The target is a DUF29 domain-containing protein from Cyanophyceae, possibly one domain of a longer chain.

Target sequence: DLDNLDLDNLIEELESLGRNDLNKVRSLLRQIIIHILLLEYCQEEHDRNYRHWQGEIIAFRDDLNNSLTNTLKNKLVQELAHIYNVAVKVVVQKTGLASNLFPDNCPYSLEQLFDDNWYPQK

The binder is a nanobody of 112 residues. Both chains are numbered sequentially from their first residue shown.

Starting binder sequence: EVQLVESGGGLVQAGGSLRLSCVASGIDLENNTMAWYRQPPGNERDWVATILHKHTGYADSVKGRFTVSRDNAKNTLYLQMNSLEPEDTATYYCWDENNDIWGQGTLVTVSS

The modelled nanobody sits on a helical surface of the target. From CDR1, Asp28 hydrogen-bonds to target Asn23 and Thr33 to target Gln31. In CDR2, Leu52 and His53 lie over target Ser27, Leu28 and Lys24, while His55 reaches Ala59, Phe60 and Asp63. In CDR3, Trp95 covers target Val90, Glu97 pairs with Arg30, Asn98 hydrogen-bonds to Ser27 and Arg30, and Asp100 pairs with Lys89. All structures and all binding changes here are computed by a structure prediction model; nothing is measured in the lab.

Each variant starts from the incumbent, the best design so far.

## Variant 1: positions 28 and 55

The replacements are Asp28Glu in CDR1 and His55Arg in CDR2. Asp28 hydrogen-bonds to the target's Asn23. His55 lies against target Ala59 and Phe60 and hydrogen-bonds to Asp63.

What is modeled in this case is Asp28Glu with His55Arg, and the pair appears to impair predicted binding to the target severely. The starting design remains the incumbent. The model finds no dependable placement, so there are no new contacts to read. Arg55 is larger than histidine and may fit poorly beside Phe60, but the two effects cannot be separated.

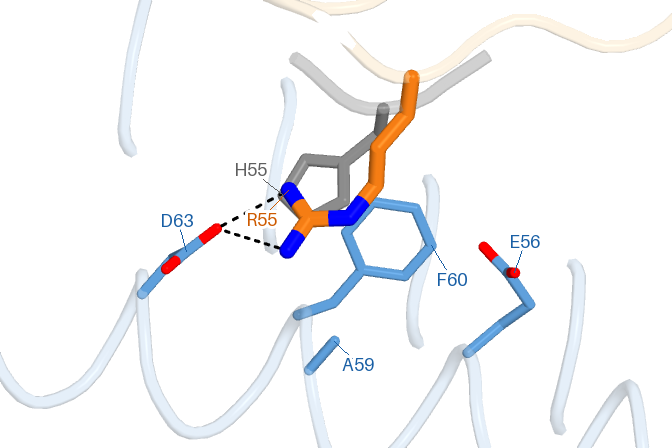
His55Arg near target Glu56, Ala59, Phe60 and Asp63, with the old side chain gray, the new one orange and the target's residues blue. In every panel, a dashed line is a polar contact in that particular model; a bond that most other predictions lack is treated as absent in the text.

## Variant 2: positions 33 and 97

The replacements are Thr33Val in CDR1 and Glu97Ser in CDR3. Thr33 hydrogen-bonds to target Gln31. Glu97 forms a salt bridge with target Arg30, hydrogen-bonds to Gln31 and packs against Arg30 and Val90.

What Thr33Val and Glu97Ser produce together, where the target is concerned, is much weaker predicted binding. The incumbent stands. No reliable pose emerges. Valine cannot offer threonine's side-chain hydrogen bond and serine carries no charge for Arg30, so either loss may contribute.

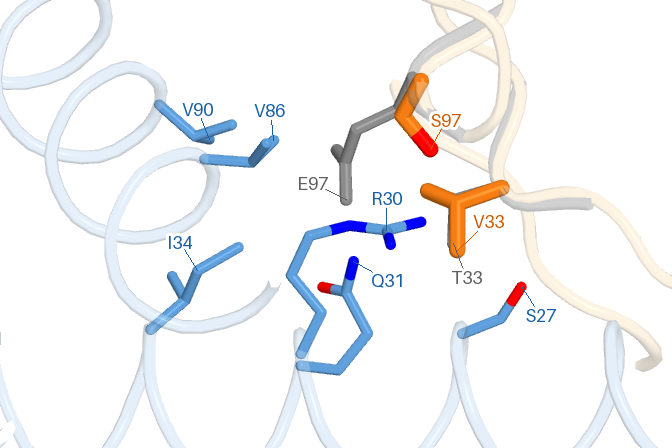
Thr33Val and Glu97Ser laid onto the earlier design's pose, near target Ser27, Arg30, Gln31, Ile34, Val86 and Val90.

## Variant 3: position 97

Glu97Asp is the only replacement. It shortens the side chain that pairs with target Arg30, hydrogen-bonds to Gln31 and packs against Val90, and it keeps the negative charge.

For the binder carrying Glu97Asp, the modelled association with the target is strongly disfavored relative to the incumbent, which is retained. Again the model commits to no pose. Since the charge is unchanged, the shorter reach is a possible cause in this background, though no contacts are available to confirm it.

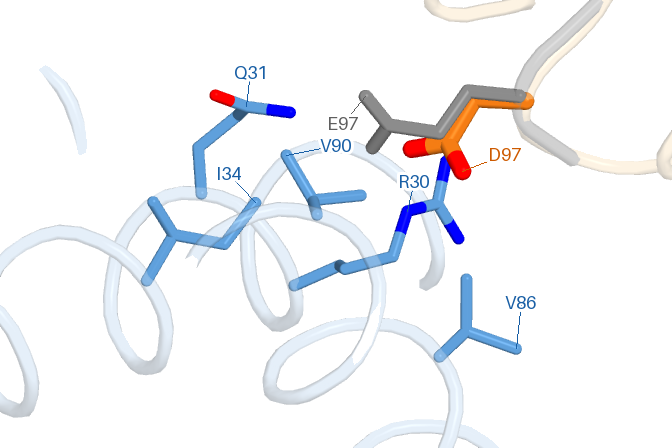
Glu97Asp laid onto the earlier design's pose, near target Arg30, Gln31, Ile34, Val86 and Val90.

## Variant 4: positions 53 and 55

Two CDR2 replacements arrive together: His53Glu and His55Leu. His53 packs against target Lys24; His55 touches Ala59 and Phe60 and hydrogen-bonds to Asp63.

Probably, His53Glu plus His55Leu leaves the binder binding the target far less tightly, by the model's estimate. The starting design is still the incumbent. The placement is too uncertain to interpret. Leu55 could suit Phe60 but cannot hydrogen-bond to Asp63, which may matter; the share owed to Glu53 is unknown.

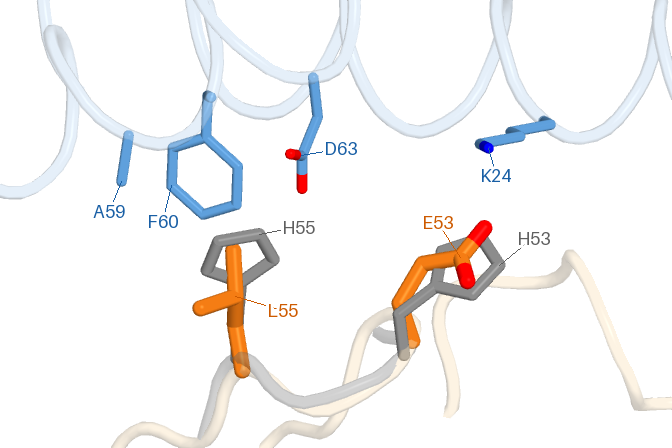
His53Glu and His55Leu laid onto the earlier design's pose, near target Lys24, Ala59, Phe60 and Asp63.

## Variant 5: position 31

The replacement is Asn31Lys, in CDR1. Asn31 packs against target Asn23 and Lys24, and its backbone hydrogen-bonds to Ser27.

Now, when it comes to Asn31Lys, predicted binding to the target gets much worse, and the incumbent is unchanged. No trustworthy pose is returned. A plausible reason is charge: the new lysine brings a positive group close to the target's own Lys24.

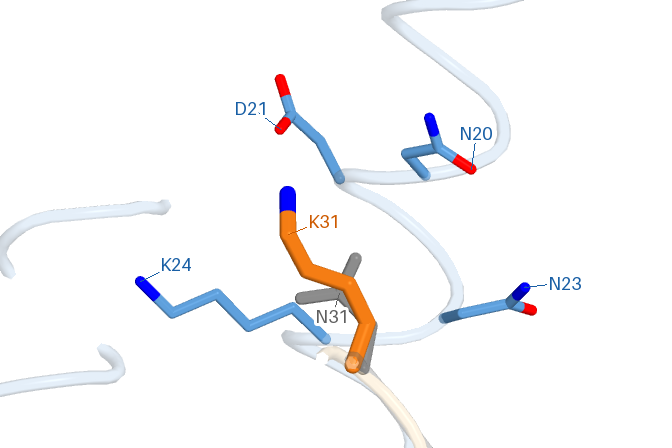
Asn31Lys near target Asn20, Asp21, Asn23 and Lys24.

## Variant 6: position 50

Thr50Asp changes a CDR2 residue at the edge of the interface. Thr50 makes only marginal contact with target Lys94.

What is modeled in this case is Thr50Asp, and it appears to enhance predicted binding to the target, by a plain margin. This variant becomes the incumbent, so Asp50 is carried forward. Asp50 now forms a salt bridge with Lys94. Opposite charges replacing a slight contact likely account for the gain.

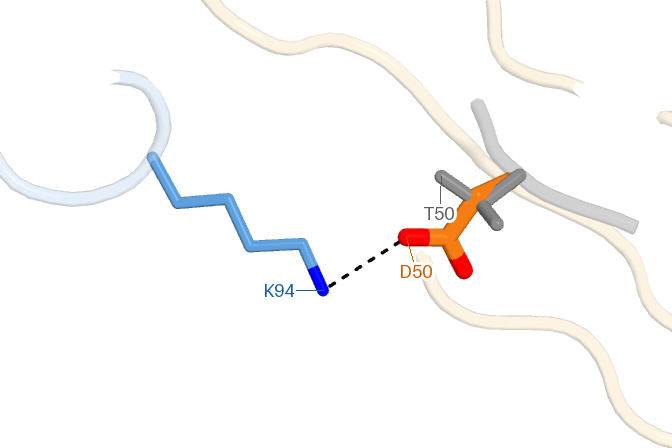
Thr50Asp near target Lys94.

## Variant 7: positions 31 and 50

The replacements are Asn31Phe and Asp50Thr, the second restoring the original residue. In the incumbent, Asn31 hydrogen-bonds to the backbone of target Asn20, packs against Asn23 and Lys24, and uses its own backbone to hydrogen-bond to Ser27. Asp50 pairs with Lys94.

What Asn31Phe and Asp50Thr produce, where the target is concerned, is weaker predicted binding, and the incumbent holds. Phe31 packs against Asn20 and Lys24 and keeps the backbone bond to Ser27; Thr50 returns to a marginal contact with Lys94. Binder Asp28 gains a hydrogen bond to Asn20, while Thr33 loses its bond to Gln31. The missing salt bridge probably contributes, but Phe31 is not tested alone.

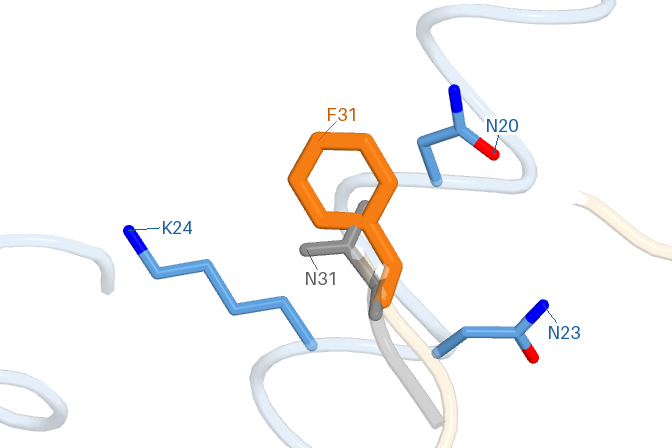
Asn31Phe near target Asn20, Asn23 and Lys24.

## Variant 8: position 52

Leu52Ile swaps one hydrophobic CDR2 side chain for another of equal size but different branching. Leu52 packs against target Ser27 and Leu28.

For the binder carrying Leu52Ile, the modelled association with the target is heavily disfavored relative to the incumbent, which stays in place. Ile52 touches Ser27 and Gln31 instead, leaving Leu28. Elsewhere, Thr33 loses its hydrogen bond to Gln31 and Tyr37 its bond to Gln93. With polarity and size matched, side-chain shape is the likelier issue.

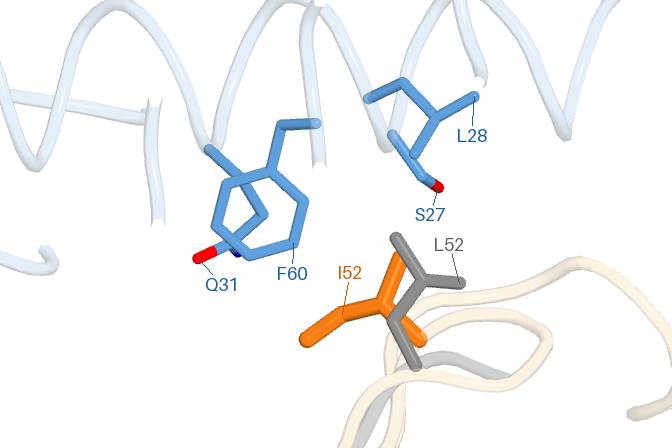
Leu52Ile near target Ser27, Leu28, Gln31 and Phe60.

## Variant 9: position 50

Asp50Leu replaces the acid that forms a salt bridge with target Lys94 by a hydrophobic residue.

Probably, Asp50Leu leaves the binder binding the target much less tightly, as the model ranks it. The incumbent keeps Asp50. Leu50 only grazes Gln31 and Lys94. The backbones of Thr33 and Arg45 gain hydrogen bonds to Ser27 and Gln93, respectively, while Tyr37 loses its bond to Gln93. Leucine has no charge to offer Lys94, which fits the decline.

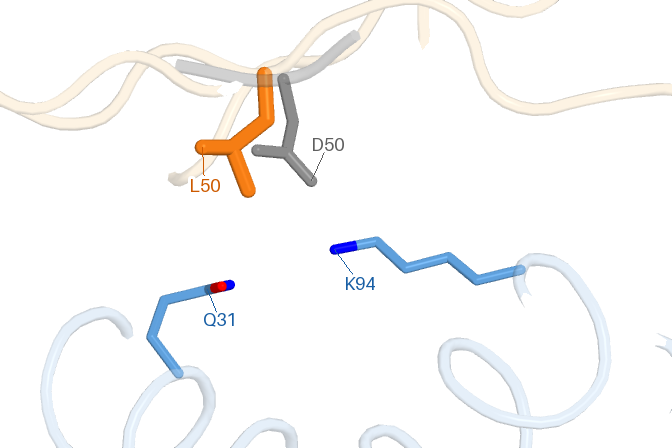
Asp50Leu near target Gln31 and Lys94.

## Variant 10: positions 53 and 95

The replacements are His53Gln in CDR2 and Trp95Leu in CDR3. His53 packs against target Lys24, and Trp95 against Val90.

Now, when it comes to His53Gln with Trp95Leu, predicted binding to the target stays about where it was. The incumbent is kept. Gln53 still packs against Lys24, but Leu95 has no steady target contact. Asp28 gains a hydrogen bond to Asn23; Asn32 loses one to the same residue, and Glu97 loses its salt bridge with Arg30. These contacts do not explain the near-even result, and one replacement may be masking the other.

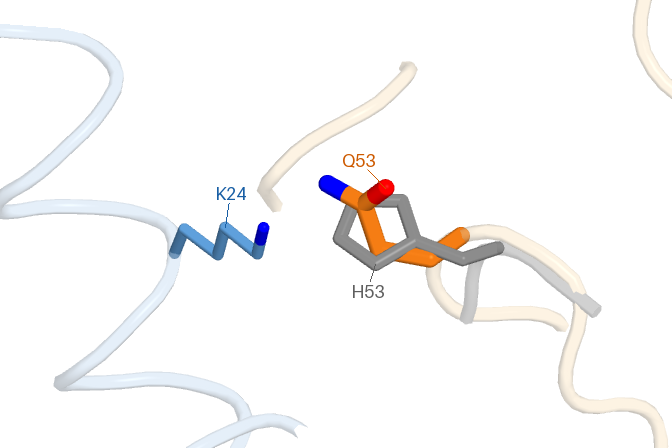
His53Gln near target Lys24.

## Variant 11: position 52

Leu52Arg puts a long, charged side chain where leucine packs against target Ser27 and Leu28.

What is modeled in this case is Leu52Arg, and it appears to impair predicted binding to the target badly. The incumbent remains. The model offers no settled pose. Arginine's charge and bulk are likely a poor match for a place where a hydrophobic side chain meets Leu28.

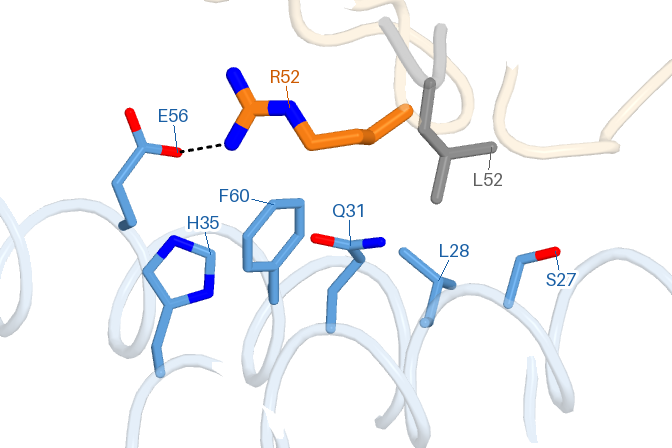
Leu52Arg near target Ser27, Leu28, Gln31, His35, Glu56 and Phe60.

## Variant 12: position 97

Glu97Arg reverses the charge of the CDR3 residue that forms a salt bridge with target Arg30, hydrogen-bonds to Gln31 and packs against Val90.

What Glu97Arg produces, where the target is concerned, is far weaker predicted binding. The incumbent is untouched. No pose can be relied on. Two arginines facing each other would be expected to repel, where glutamate and arginine attract.

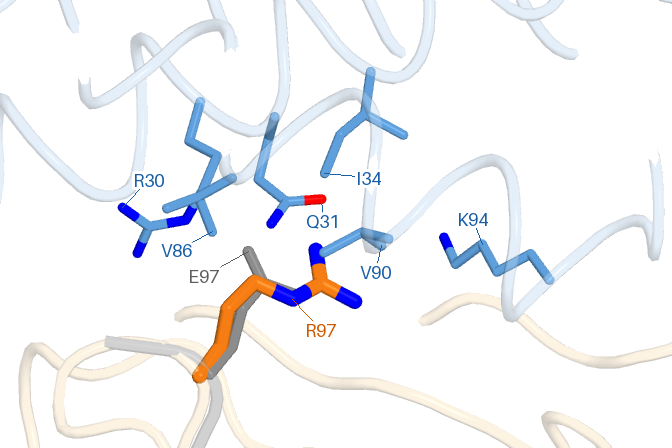
Glu97Arg laid onto the earlier design's pose, near target Arg30, Gln31, Ile34, Val86, Val90 and Lys94.

## Variant 13: position 50

Asp50Asn keeps nearly the same size and shape but removes the negative charge that pairs with target Lys94.

For the binder carrying Asp50Asn, the modelled association with the target is disfavored relative to the incumbent, which therefore still has Asp50. Asn50 makes only faint contact with Gln31 and Lys94. Because so little else changes, this replacement points to charge as the useful feature of Asp50.

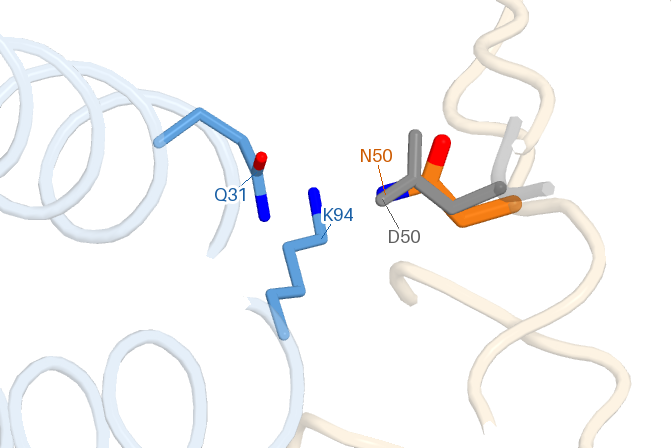
Asp50Asn near target Gln31 and Lys94.

## Variant 14: position 53

His53Leu places a hydrophobic side chain in CDR2 where histidine packs against target Lys24.

Probably, His53Leu leaves the binder binding the target more tightly, a plain improvement in the prediction. It becomes the incumbent, now with Asp50 and Leu53. Leu53 keeps the packing against Lys24 and adds Leu28. The extra hydrophobic contact is a reasonable explanation.

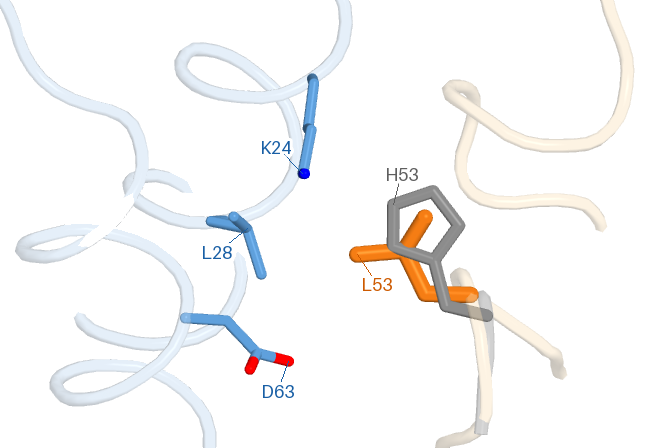
His53Leu near target Lys24, Leu28 and Asp63.

## Variant 15: positions 33 and 50

The replacements are Thr33Arg in CDR1 and Asp50Tyr in CDR2. Thr33 hydrogen-bonds to target Gln31, and Asp50 forms the salt bridge with Lys94.

Now, when it comes to Thr33Arg with Asp50Tyr, predicted binding to the target gets much worse. The incumbent is retained. The pose is not dependable. Tyr50 cannot supply the negative charge for Lys94, which probably hurts, though the effect of Arg33 is not isolated.

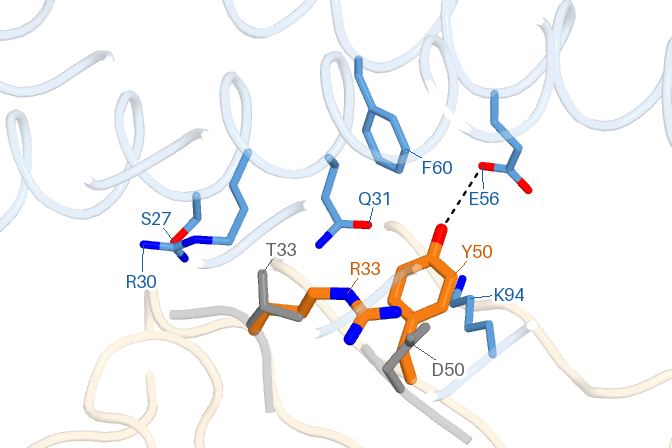
Thr33Arg and Asp50Tyr near target Ser27, Arg30, Gln31, Glu56, Phe60 and Lys94.

## Variant 16: positions 54 and 97

The replacements are Lys54Arg in CDR2 and Glu97Asp in CDR3. Lys54 forms a salt bridge with target Asp63. Glu97 pairs with Arg30, hydrogen-bonds to Gln31 and packs against Arg30 and Val90.

What is modeled in this case is Lys54Arg with Glu97Asp, and the pair appears to enhance predicted binding to the target plainly. This is the new incumbent. Arg54 keeps the salt bridge with Asp63. Asp97 keeps the one with Arg30 and hydrogen-bonds to Ser27, while its backbone bonds to Arg30. Asp28 and Asn31 now pack against Asn20, with Asp28 also hydrogen-bonding to it; Asn31's backbone loses its bond to Ser27. Both charge pairs survive, which fits the result, but credit cannot be divided. Glu97Asp alone fares badly in the starting background, so its effect seems to depend on its surroundings.

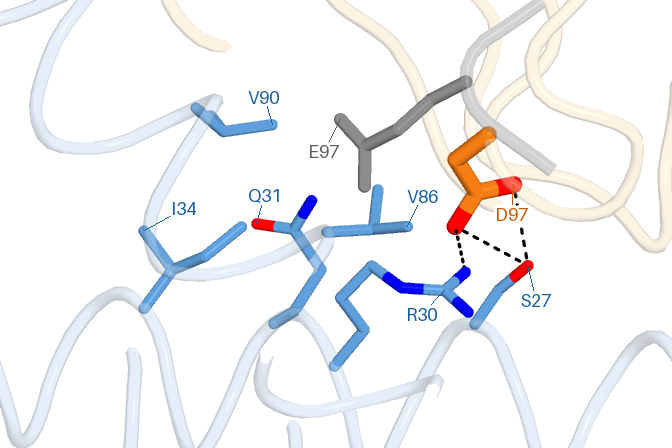
Glu97Asp near target Ser27, Arg30, Gln31, Ile34, Val86 and Val90.

## Variant 17: positions 52 and 97

The replacements are Leu52Ile and Asp97Gln. Leu52 packs against target Ser27 and Leu28. Asp97 forms a salt bridge with Arg30 and hydrogen-bonds to Ser27, with a further backbone bond to Arg30.

What Leu52Ile and Asp97Gln produce, where the target is concerned, is much weaker predicted binding, so the incumbent stays. Ile52 packs against Ser27 and Gln31, again missing Leu28. Gln97 hydrogen-bonds to Arg30 and packs against Arg30 and Val90, but has no charge for a salt bridge. Asn31's backbone regains its bond to Ser27 and loses one to Lys24, and Asp28 loses Asn20. Both replacements plausibly contribute.

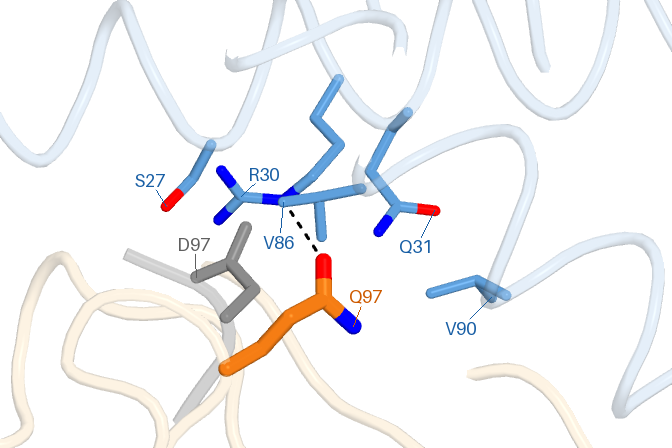
Asp97Gln near target Ser27, Arg30, Gln31, Val86 and Val90.

## Where the design stands

The best design is the variant carrying Thr50Asp, His53Leu, Lys54Arg and Glu97Asp. It is predicted to bind far better than the starting design, and its modelled interface is confident.

Final binder sequence: EVQLVESGGGLVQAGGSLRLSCVASGIDLENNTMAWYRQPPGNERDWVADILLRHTGYADSVKGRFTVSRDNAKNTLYLQMNSLEPEDTATYYCWDDNNDIWGQGTLVTVSS

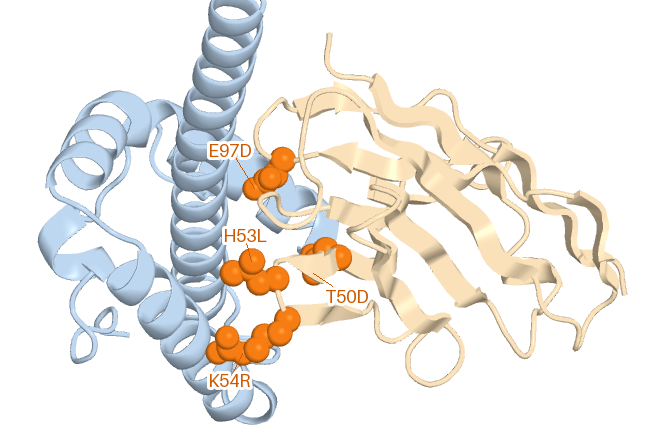
The whole final complex, with the target pale blue, the binder pale orange and the side chains that differ from the start shown as orange spheres.

## What this target wants from a binder

The predictions favor matching this helical surface's charges while covering its small hydrophobic patches. Position 50 gives the clearest lesson: an acid suits target Lys94, and the neutral asparagine and leucine each do worse alone. At position 97, an acid facing Arg30 is favored and arginine is not. The choice between glutamate and aspartate depends on the rest of the binder. A positive residue at position 54 pairs with Asp63; whether arginine improves on lysine there is unresolved.

Position 52 wants leucine specifically, since isoleucine and arginine both fail alone. Position 53 favors leucine, which reaches Leu28 as well as Lys24. At position 31, lysine beside Lys24 is best avoided. His55 and Thr33 are safest kept, though their replacements are only tried in company. Trp95 covers Val86 and Val90 in the final model, yet its importance remains open.